Fitting a minibinder to a sugar transporter subunit

A histidine sits among leucines and an isoleucine on the helical surface of our target, subunit IIA of the PTS lactose/cellobiose transporter from Pectinatus. A 94-residue minibinder lies across it. Nothing here is measured in a lab: structures and effects alike are computed.

The target sequence: MESTETQFLTLLSNAGAARSAYIEAVSYAEKKDFEKASELIKEGDKLYAEGHKVHFKMIQKESAGQKNELSLLLIHAEDLLIGAEMFKIVAESFIRVYKNMNDEINALKGIQ

The starting binder: NPVLEEAYALTRRVTRLVYAVNSAIVDSDGSSEDGIRRFTDVLKLYARAQNEFTAFLLSAELNPDADVTDEEALAEFKRMYPTPIDLLLELANQ

Folding the sequences together gives this model.
Amino acid sequence: MESTETQFLTLLSNAGAARSAYIEAVSYAEKKDFEKASELIKEGDKLYAEGHKVHFKMIQKESAGQKNELSLLLIHAEDLLIGAEMFKIVAESFIRVYKNMNDEINALKGIQ
Amino acid sequence: NPVLEEAYALTRRVTRLVYAVNSAIVDSDGSSEDGIRRFTDVLKLYARAQNEFTAFLLSAELNPDADVTDEEALAEFKRMYPTPIDLLLELANQ
Repeated sequence: MESTETQFLTLLSNAGAARSAYIEAVSYAEKKDFEKASELIKEGDKLYAEGHKVHFKMIQKESAGQKNELSLLLIHAEDLLIGAEMFKIVAESFIRVYKNMNDEINALKGIQ
Repeated sequence: NPVLEEAYALTRRVTRLVYAVNSAIVDSDGSSEDGIRRFTDVLKLYARAQNEFTAFLLSAELNPDADVTDEEALAEFKRMYPTPIDLLLELANQ
């Protein structure tokens, strides 16, 4: 059986990787590579989903009457996932801004 | 457990503030780069607090002599998060 610490470390890794993918998507959007930015958002979503699956397993163990230390790790695990989701919101907002700026610049130049 | 309930309440409070700030930025036509960058700066502080609390929890788990109580962990959680909450409130009032 997978230990609670191992589950937490797995969730931490997936949440961290999701956050990194979302941040990287912003960098590509700044360079006007919106296709790569979109790919990185999708990659982040997959990593987030894996972390969420681990979180759900931790909830199931908590419902079975696990120790208080498990409960603290469970609370923090949820916080890590919320943080990753917030970086998704930021990344999507930046991508939208950069797309709009690019469209406005192209319109002003009369690029066809 | 009241300690755990308080920890959940703090987490939900931060989440509500973040969504309120994000909504205000979007609704003000403040999909402006400046507004999103200020929000991003607060999120970076929040992520930094998460990393510090992660290190705290792992240190407590890896060092059994530490013998950290739930009350001590909650106090550490509350200490790490007040700056992000204050900054979120400031952004929400703009």

That histidine is the target's His76, with Asp79 a turn away and a hydrophobic strip running on from Met86 to Tyr98. The binder covers this surface mainly with helices 1 and 2. Each design adds substitutions to the best binder so far, called the parent.

Design 1. The p.Leu4Tyr, p.Tyr46Thr and p.Phe53Leu substitutions greatly reduce predicted affinity. In the parent, Leu4 rests on target Ser71, Leu72 and Ile75, Tyr46 hydrogen-bonds to target Asp79, and Phe53 lies against target His76. The variant cannot be placed reliably, so crowding at position 4 and the loss of two rings are only possible causes.

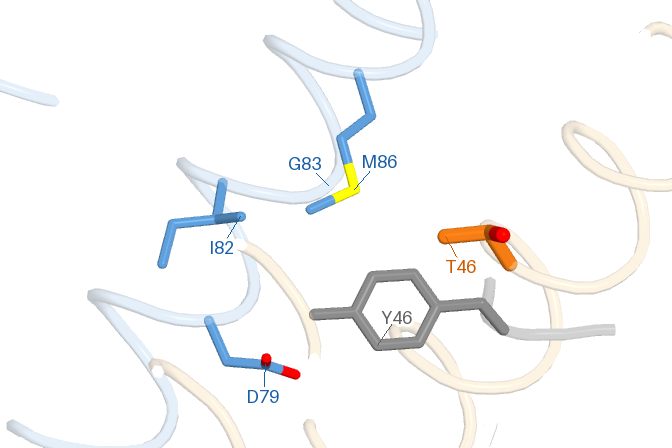
p.Tyr46Thr overlaid on the parent's pose, with the old side chain gray, the new one orange, and target Asp79, Ile82, Gly83 and Met86 blue. The close-ups each come from a single predicted structure, whose polar contacts are dashed; the text counts only contacts that most of the models share.

Design 2. What is modeled here is p.Glu33Asp, p.Phe53Gln and p.Glu61Gly, and the set appears to impair binding severely. Both of the parent's glutamates sit near target acids, but any relief from repulsion is not enough, and no dependable complex emerges. Glutamine removes the ring beside target His76, and glycine may loosen helix 2.

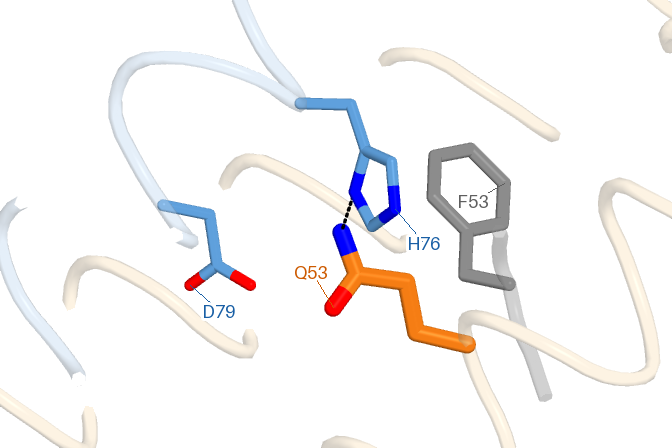
p.Phe53Gln beside target His76 and Asp79.

Design 3. What p.Arg37Ser, p.Phe53Leu and p.Glu61Asp produce is much weaker predicted binding. The new arrangement is uncertain, but serine cannot reproduce the salt bridge from binder Arg37 to target Glu30, and aspartate keeps a negative charge where the parent faces target Glu5 and Glu69. Position 53 again loses its ring, which makes it a suspect, though it never changes alone.

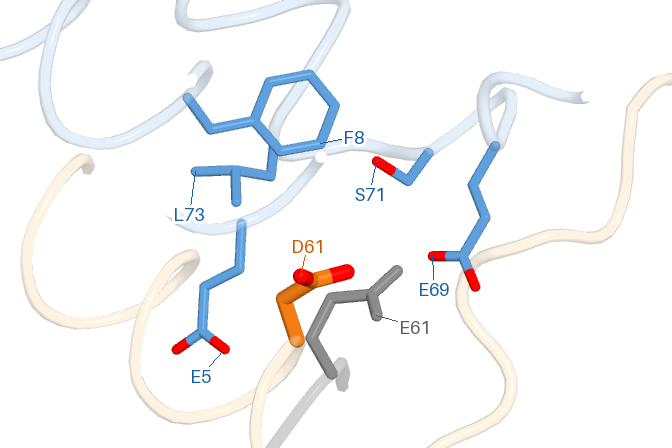
p.Glu61Asp with target Glu5, Phe8, Glu69 and Leu73.

Design 4. Compared with the parent, the binder carrying p.Thr11Asn and p.Arg37Tyr shows a loss of predicted affinity. Binder Thr11 sits against target Asp79, whereas asparagine only grazes that area. Binder Tyr37 leans on target Phe94 in place of the salt bridge to Glu30. The new aromatic contact apparently does not repay what is given up.

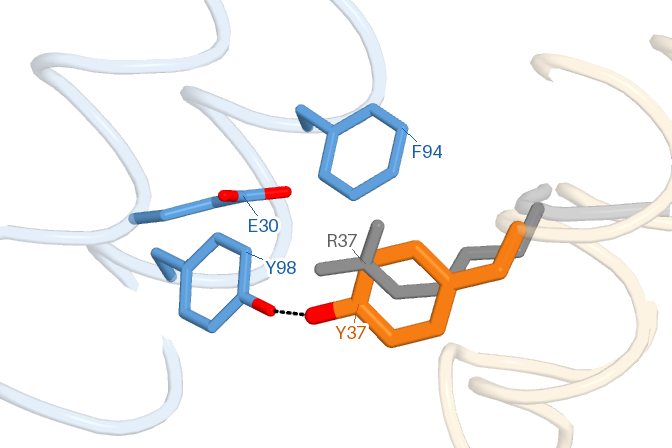
p.Arg37Tyr with target Glu30, Phe94 and Tyr98.

Design 5. Checked in silico, p.Tyr8Phe with p.Ala47Val looks like a wash. Binder position 8 keeps target Ile75 and adds Glu78, while position 47 keeps target Phe87 and adds Arg19. Both additions pair a nonpolar side chain with a charged one, which may be worth little. Elsewhere, binder Thr11 gains a hydrogen bond and Gln50 loses one. The parent stays.

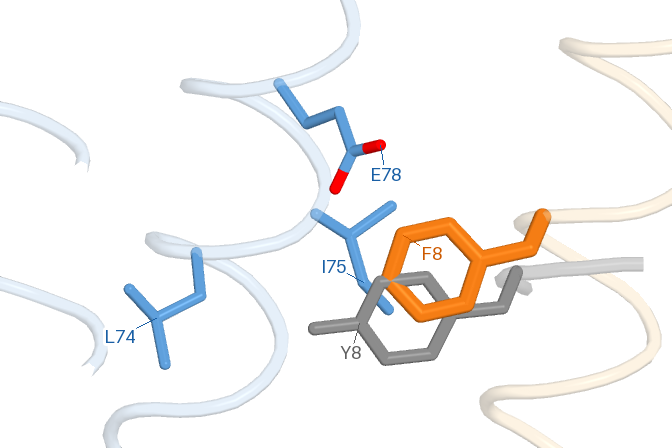
p.Tyr8Phe near target Leu74, Ile75 and Glu78.

Design 6. For the variant with p.Leu57Asp and p.Asp70Leu, predicted affinity is lower than the parent's. Binder Leu57 normally nestles against target Leu73 and His76, while Asp70 on helix 3 only brushes target Leu72. The variant has no trustworthy placement, but burying a carboxylate where leucine sat is a plausible cost.

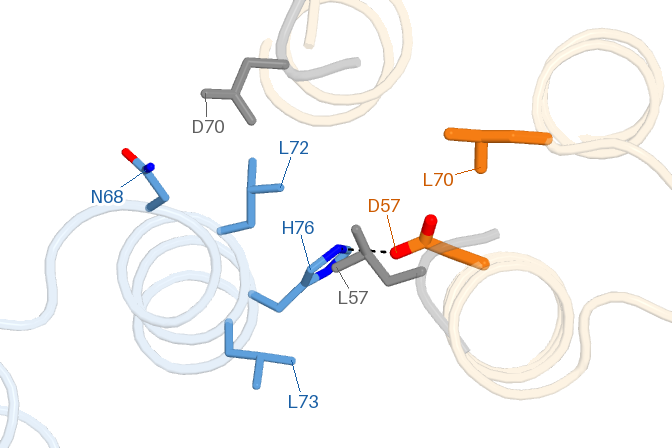
p.Leu57Asp and p.Asp70Leu with target Asn68, Leu72, Leu73 and His76.

Design 7. The p.Glu33Lys, p.Gln50Arg and p.Ala73Leu substitutions reduce predicted affinity. Each looks attractive: binder Lys33 removes a repulsion with target Glu30, Arg50 forms a salt bridge with target Asp79, and binder Leu73 meets target Leu72. However, the hydrogen bonds from binder Gln50 to target His76 and Asp79 go, as does the one from binder Tyr46. Arginine may fit this polar spot less well than glutamine.

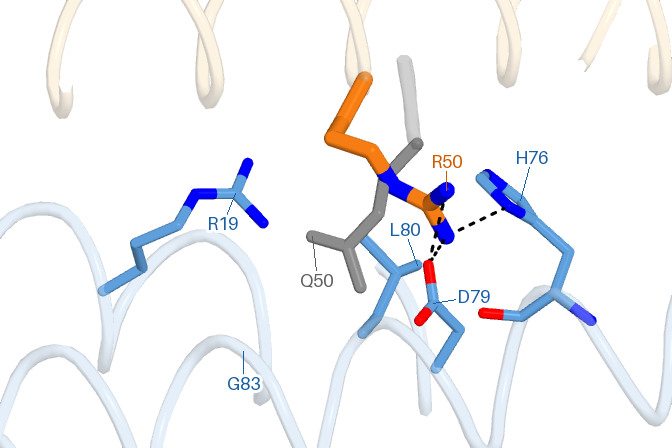
p.Gln50Arg among target Arg19, His76, Asp79 and Leu80.

Design 8. The modeled changes are p.Leu43Trp and p.Leu58Phe, and they appear to impair binding. Binder Leu43 fits against target Met86, Phe87 and Val90, and Leu58 against target Phe8 and Leu9. Larger rings may overfill these spaces, though the variant's position is too uncertain to show it.

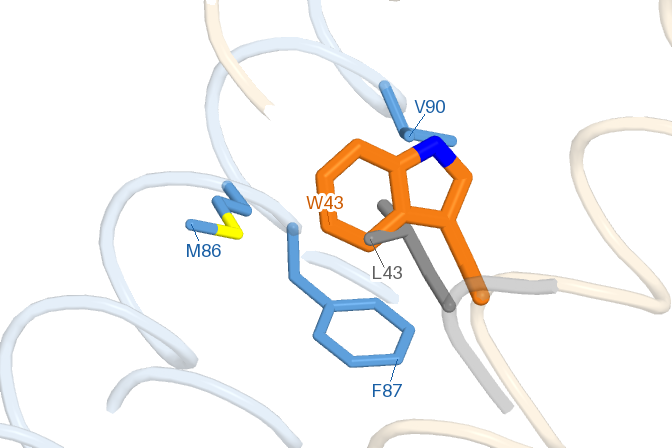
p.Leu43Trp overlaid on the parent's pose, with target Met86, Phe87 and Val90.

Design 9. What p.Ile36Met and p.Phe53Tyr produce is tighter predicted binding. Binder Met36 keeps target Phe94 and Val97 and trades Ser93 for Tyr98, an aromatic setting that plausibly suits a flexible, sulfur-bearing chain. Binder Tyr53 keeps a ring on target His76. New hydrogen bonds also link binder Asn22 to target Ser93 and binder Gln50 to target Arg19. Both substitutions pass into the new parent.

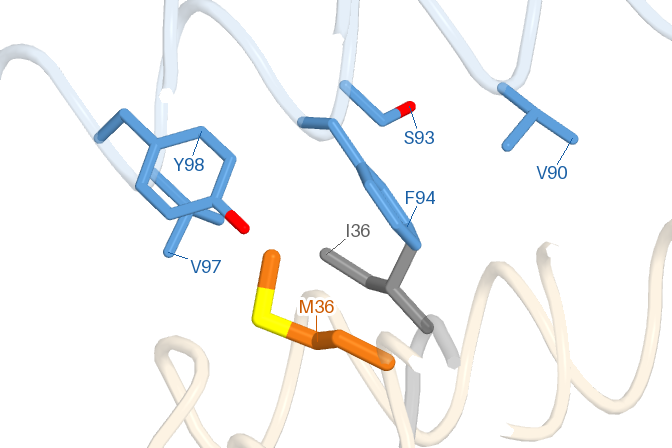
p.Ile36Met with target Ser93, Phe94, Val97 and Tyr98.

Design 10. Compared with the parent, the binder carrying p.Thr54Phe and p.Glu61Arg shows essentially no change in predicted affinity. Binder Phe54 spreads onto target Leu73 and Leu80, and Arg61 forms a salt bridge with target Glu5. But threonine's hydrogen bond to target His76 disappears, along with bonds from binder Tyr46, Gln50 and Tyr81 to target Asp79. Gains and losses seem to cancel, and neither substitution is kept.

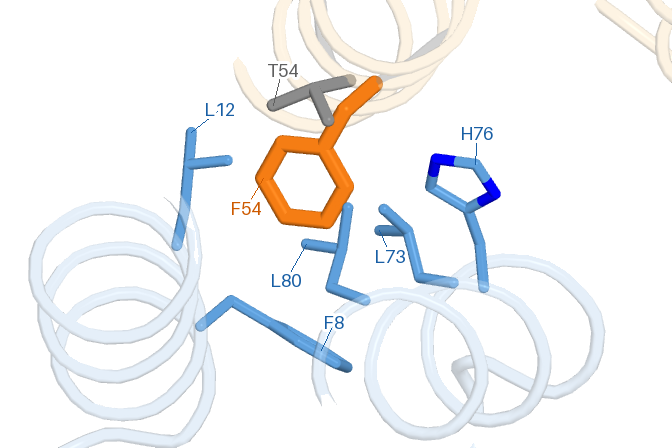
p.Thr54Phe among target Phe8, Leu12, Leu73, His76 and Leu80.

Design 11. Checked in silico, p.Val18Asp with p.Lys44Leu looks like a major downgrade. Binder Val18 touches target Met86, while Lys44 hardly reaches target Ile23 and Phe87. No convincing complex is predicted for the variant. A charge pressed against the hydrophobic strip is the likelier cause.

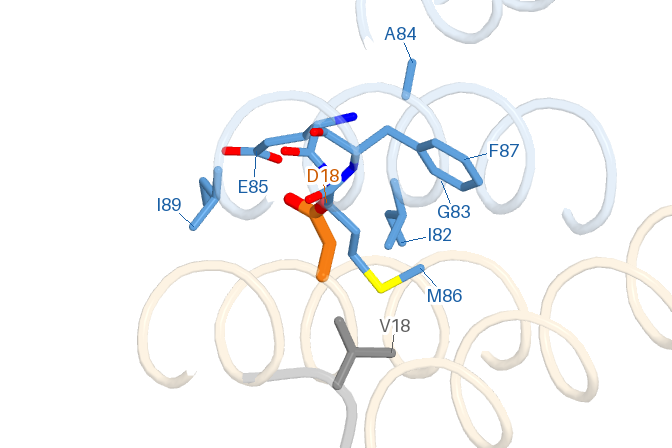
p.Val18Asp overlaid on the parent's pose, with target Ile82, Glu85, Met86 and Ile89.

Design 12. For the variant with p.Thr11Met and p.Val18Ile, predicted affinity is much higher than the parent's. Binder Met11 extends beyond target Asp79 to Ile75 and His76, and Ile18 offers target Met86 a larger nonpolar group. Binder Tyr46 and Gln50 lose hydrogen bonds to target Asp79, while binder Thr40 gains one to target Glu30. Better packing probably drives the gain, though the credit cannot be divided. Both substitutions are carried forward.

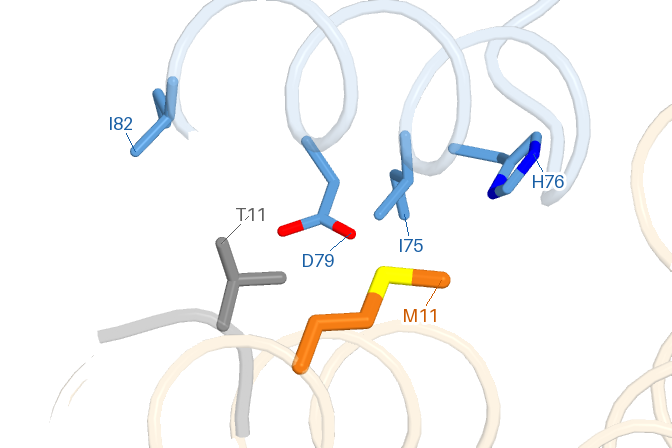
p.Thr11Met with target Ile75, His76, Asp79 and Ile82.

Design 13. The p.Tyr8Arg, p.Thr40Val and p.Thr54Ser substitutions enhance predicted affinity. Binder Arg8 still touches target Ile75, and Ser54 preserves the hydrogen bond to target His76. Binder Val40 leaves target Val26 and Glu30 for Ile23 and Phe94, good partners for a nonpolar side chain, and binder Arg37 regains its salt bridge to target Glu30. That rearrangement may explain the gain, and all three substitutions join the parent.

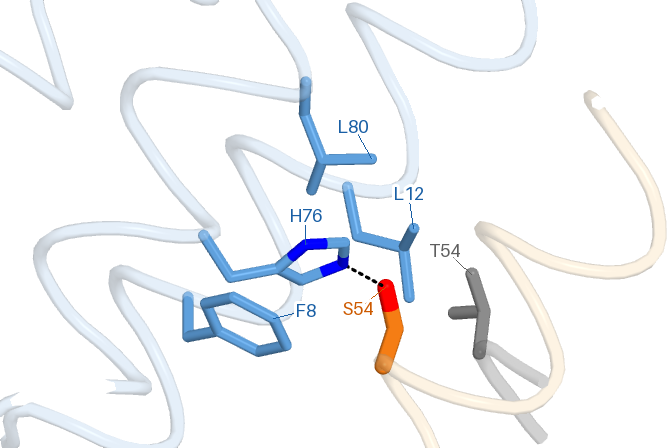
p.Thr54Ser with target Phe8, Leu12, His76 and Leu80.

Design 14. Modeled together, p.Asn22Leu and p.Ala92Leu appear to impair binding severely. Binder Asn22 touches target Val90 and hydrogen-bonds to Ser93, but leucine holds no lasting contact. Binder position 92 has none before or after. Binder Leu4 and Arg8 also leave target Ile75, suggesting that helix 1 has lost an anchor.

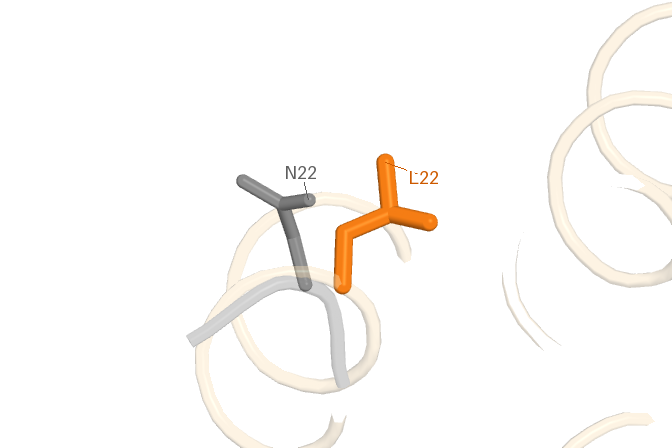
p.Asn22Leu with the parent overlaid on the new pose and no target residue near enough to draw.

Design 15. What p.Tyr53Phe and p.Asp70Arg produce is far weaker predicted binding. Binder Phe53 keeps target His76 and adds Leu72, and Arg70 gains a salt bridge to target Glu69, while binder Leu4, Met11 and Leu58 lose some packing. These contacts do not explain so large a drop, and either substitution could be responsible.

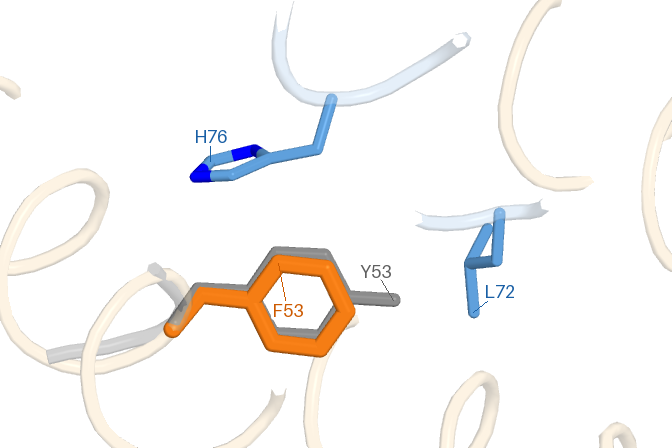
p.Tyr53Phe beside target Leu72 and His76.

Design 16. Compared with the parent, the binder carrying p.Thr15Arg and p.Asn22Leu shows a steep loss of predicted affinity. Its placement is unresolved. Leucine again cannot hydrogen-bond to target Ser93, and arginine brings bulk and charge to the spot where binder Thr15 meets target Met86.

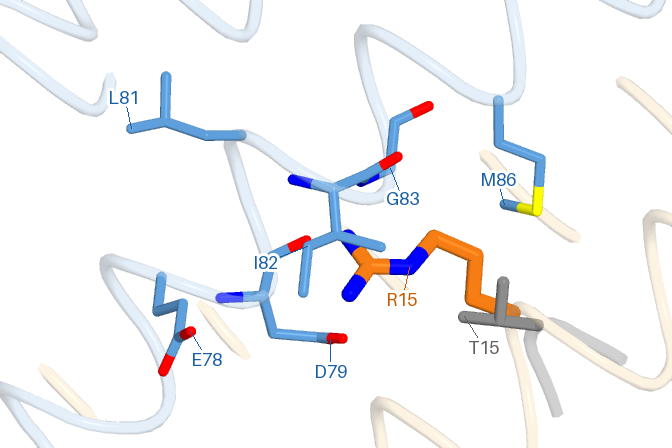
p.Thr15Arg overlaid on the parent's pose, with target Glu78, Asp79, Ile82 and Met86.

Design 17. Checked in silico, p.Asn22Leu with p.Ala66Phe looks like a severe downgrade. No reliable complex appears. Binder Ala66 lies in a loop with no stable target contact, so suspicion falls on losing the link from binder Asn22 to target Ser93. Leucine fares badly here with every companion tried, although it is never tested alone.

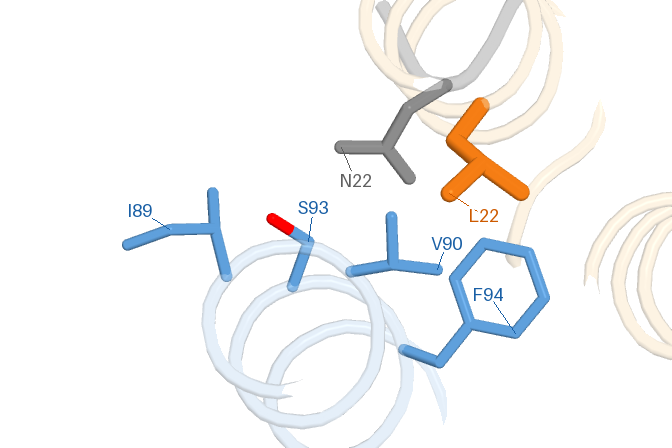
p.Asn22Leu overlaid on the parent's pose, with target Ile89, Val90, Ser93 and Phe94.

Design 18. For the variant with p.Phe39Leu and p.Ala73Gln, predicted affinity is far lower than the parent's. Binder Phe39 spans target Val90 and Phe94, and Ala73 sits against target Leu72. Leucine may underfill the first site and glutamine crowd the second, but the predicted complex is too doubtful to tell.

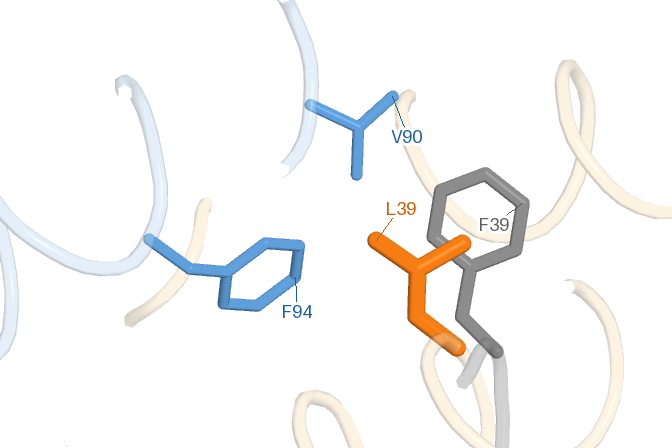
p.Phe39Leu with target Val90 and Phe94.

The best binder overall is design 13, with a confidently modeled interface and much better predicted binding than the start. It carries p.Tyr8Arg, p.Thr11Met, p.Val18Ile, p.Ile36Met, p.Thr40Val, p.Phe53Tyr and p.Thr54Ser.

Its sequence: NPVLEEARALMRRVTRLIYAVNSAIVDSDGSSEDGMRRFVDVLKLYARAQNEYSAFLLSAELNPDADVTDEEALAEFKRMYPTPIDLLLELANQ

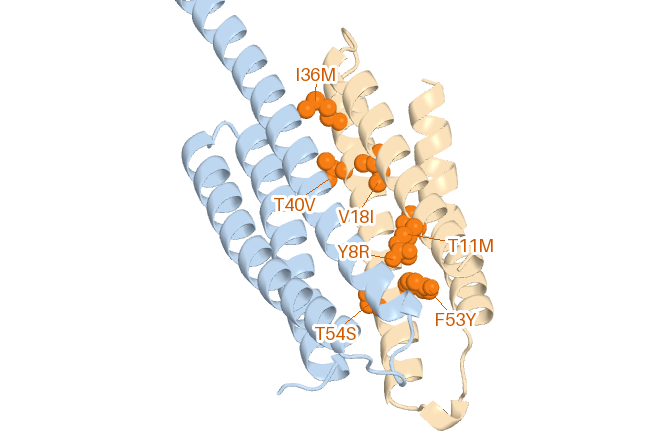
The whole final complex, with the target pale blue, the binder pale orange and side chains that differ from the start as orange spheres.

The predictions favor close nonpolar packing along the target's strip: binder Ile18 on target Met86, Leu43 on target Phe87 and Val90, and binder Met36, Phe39 and Val40 around target Phe94. Around target His76, they favor a binder with methionine at 11, tyrosine at 53, leucine at 57 and a small hydroxyl at 54, though phenylalanine is tolerated there alongside Arg61.

They also favor a few polar links: binder Asn22 to target Ser93, Arg37 to target Glu30, and Gln50 to target Arg19 and His76. Hydrogen bonds to target Asp79 appear dispensable, and an added salt bridge is no guarantee of a gain. Because the substitutions come in groups, each warning is an inference, but the predictions argue against acids at binder positions 18 and 57, leucine at 22, arginine at 15 or 50, bulky rings at 43 and 58, and removing the rings at 39 and 53.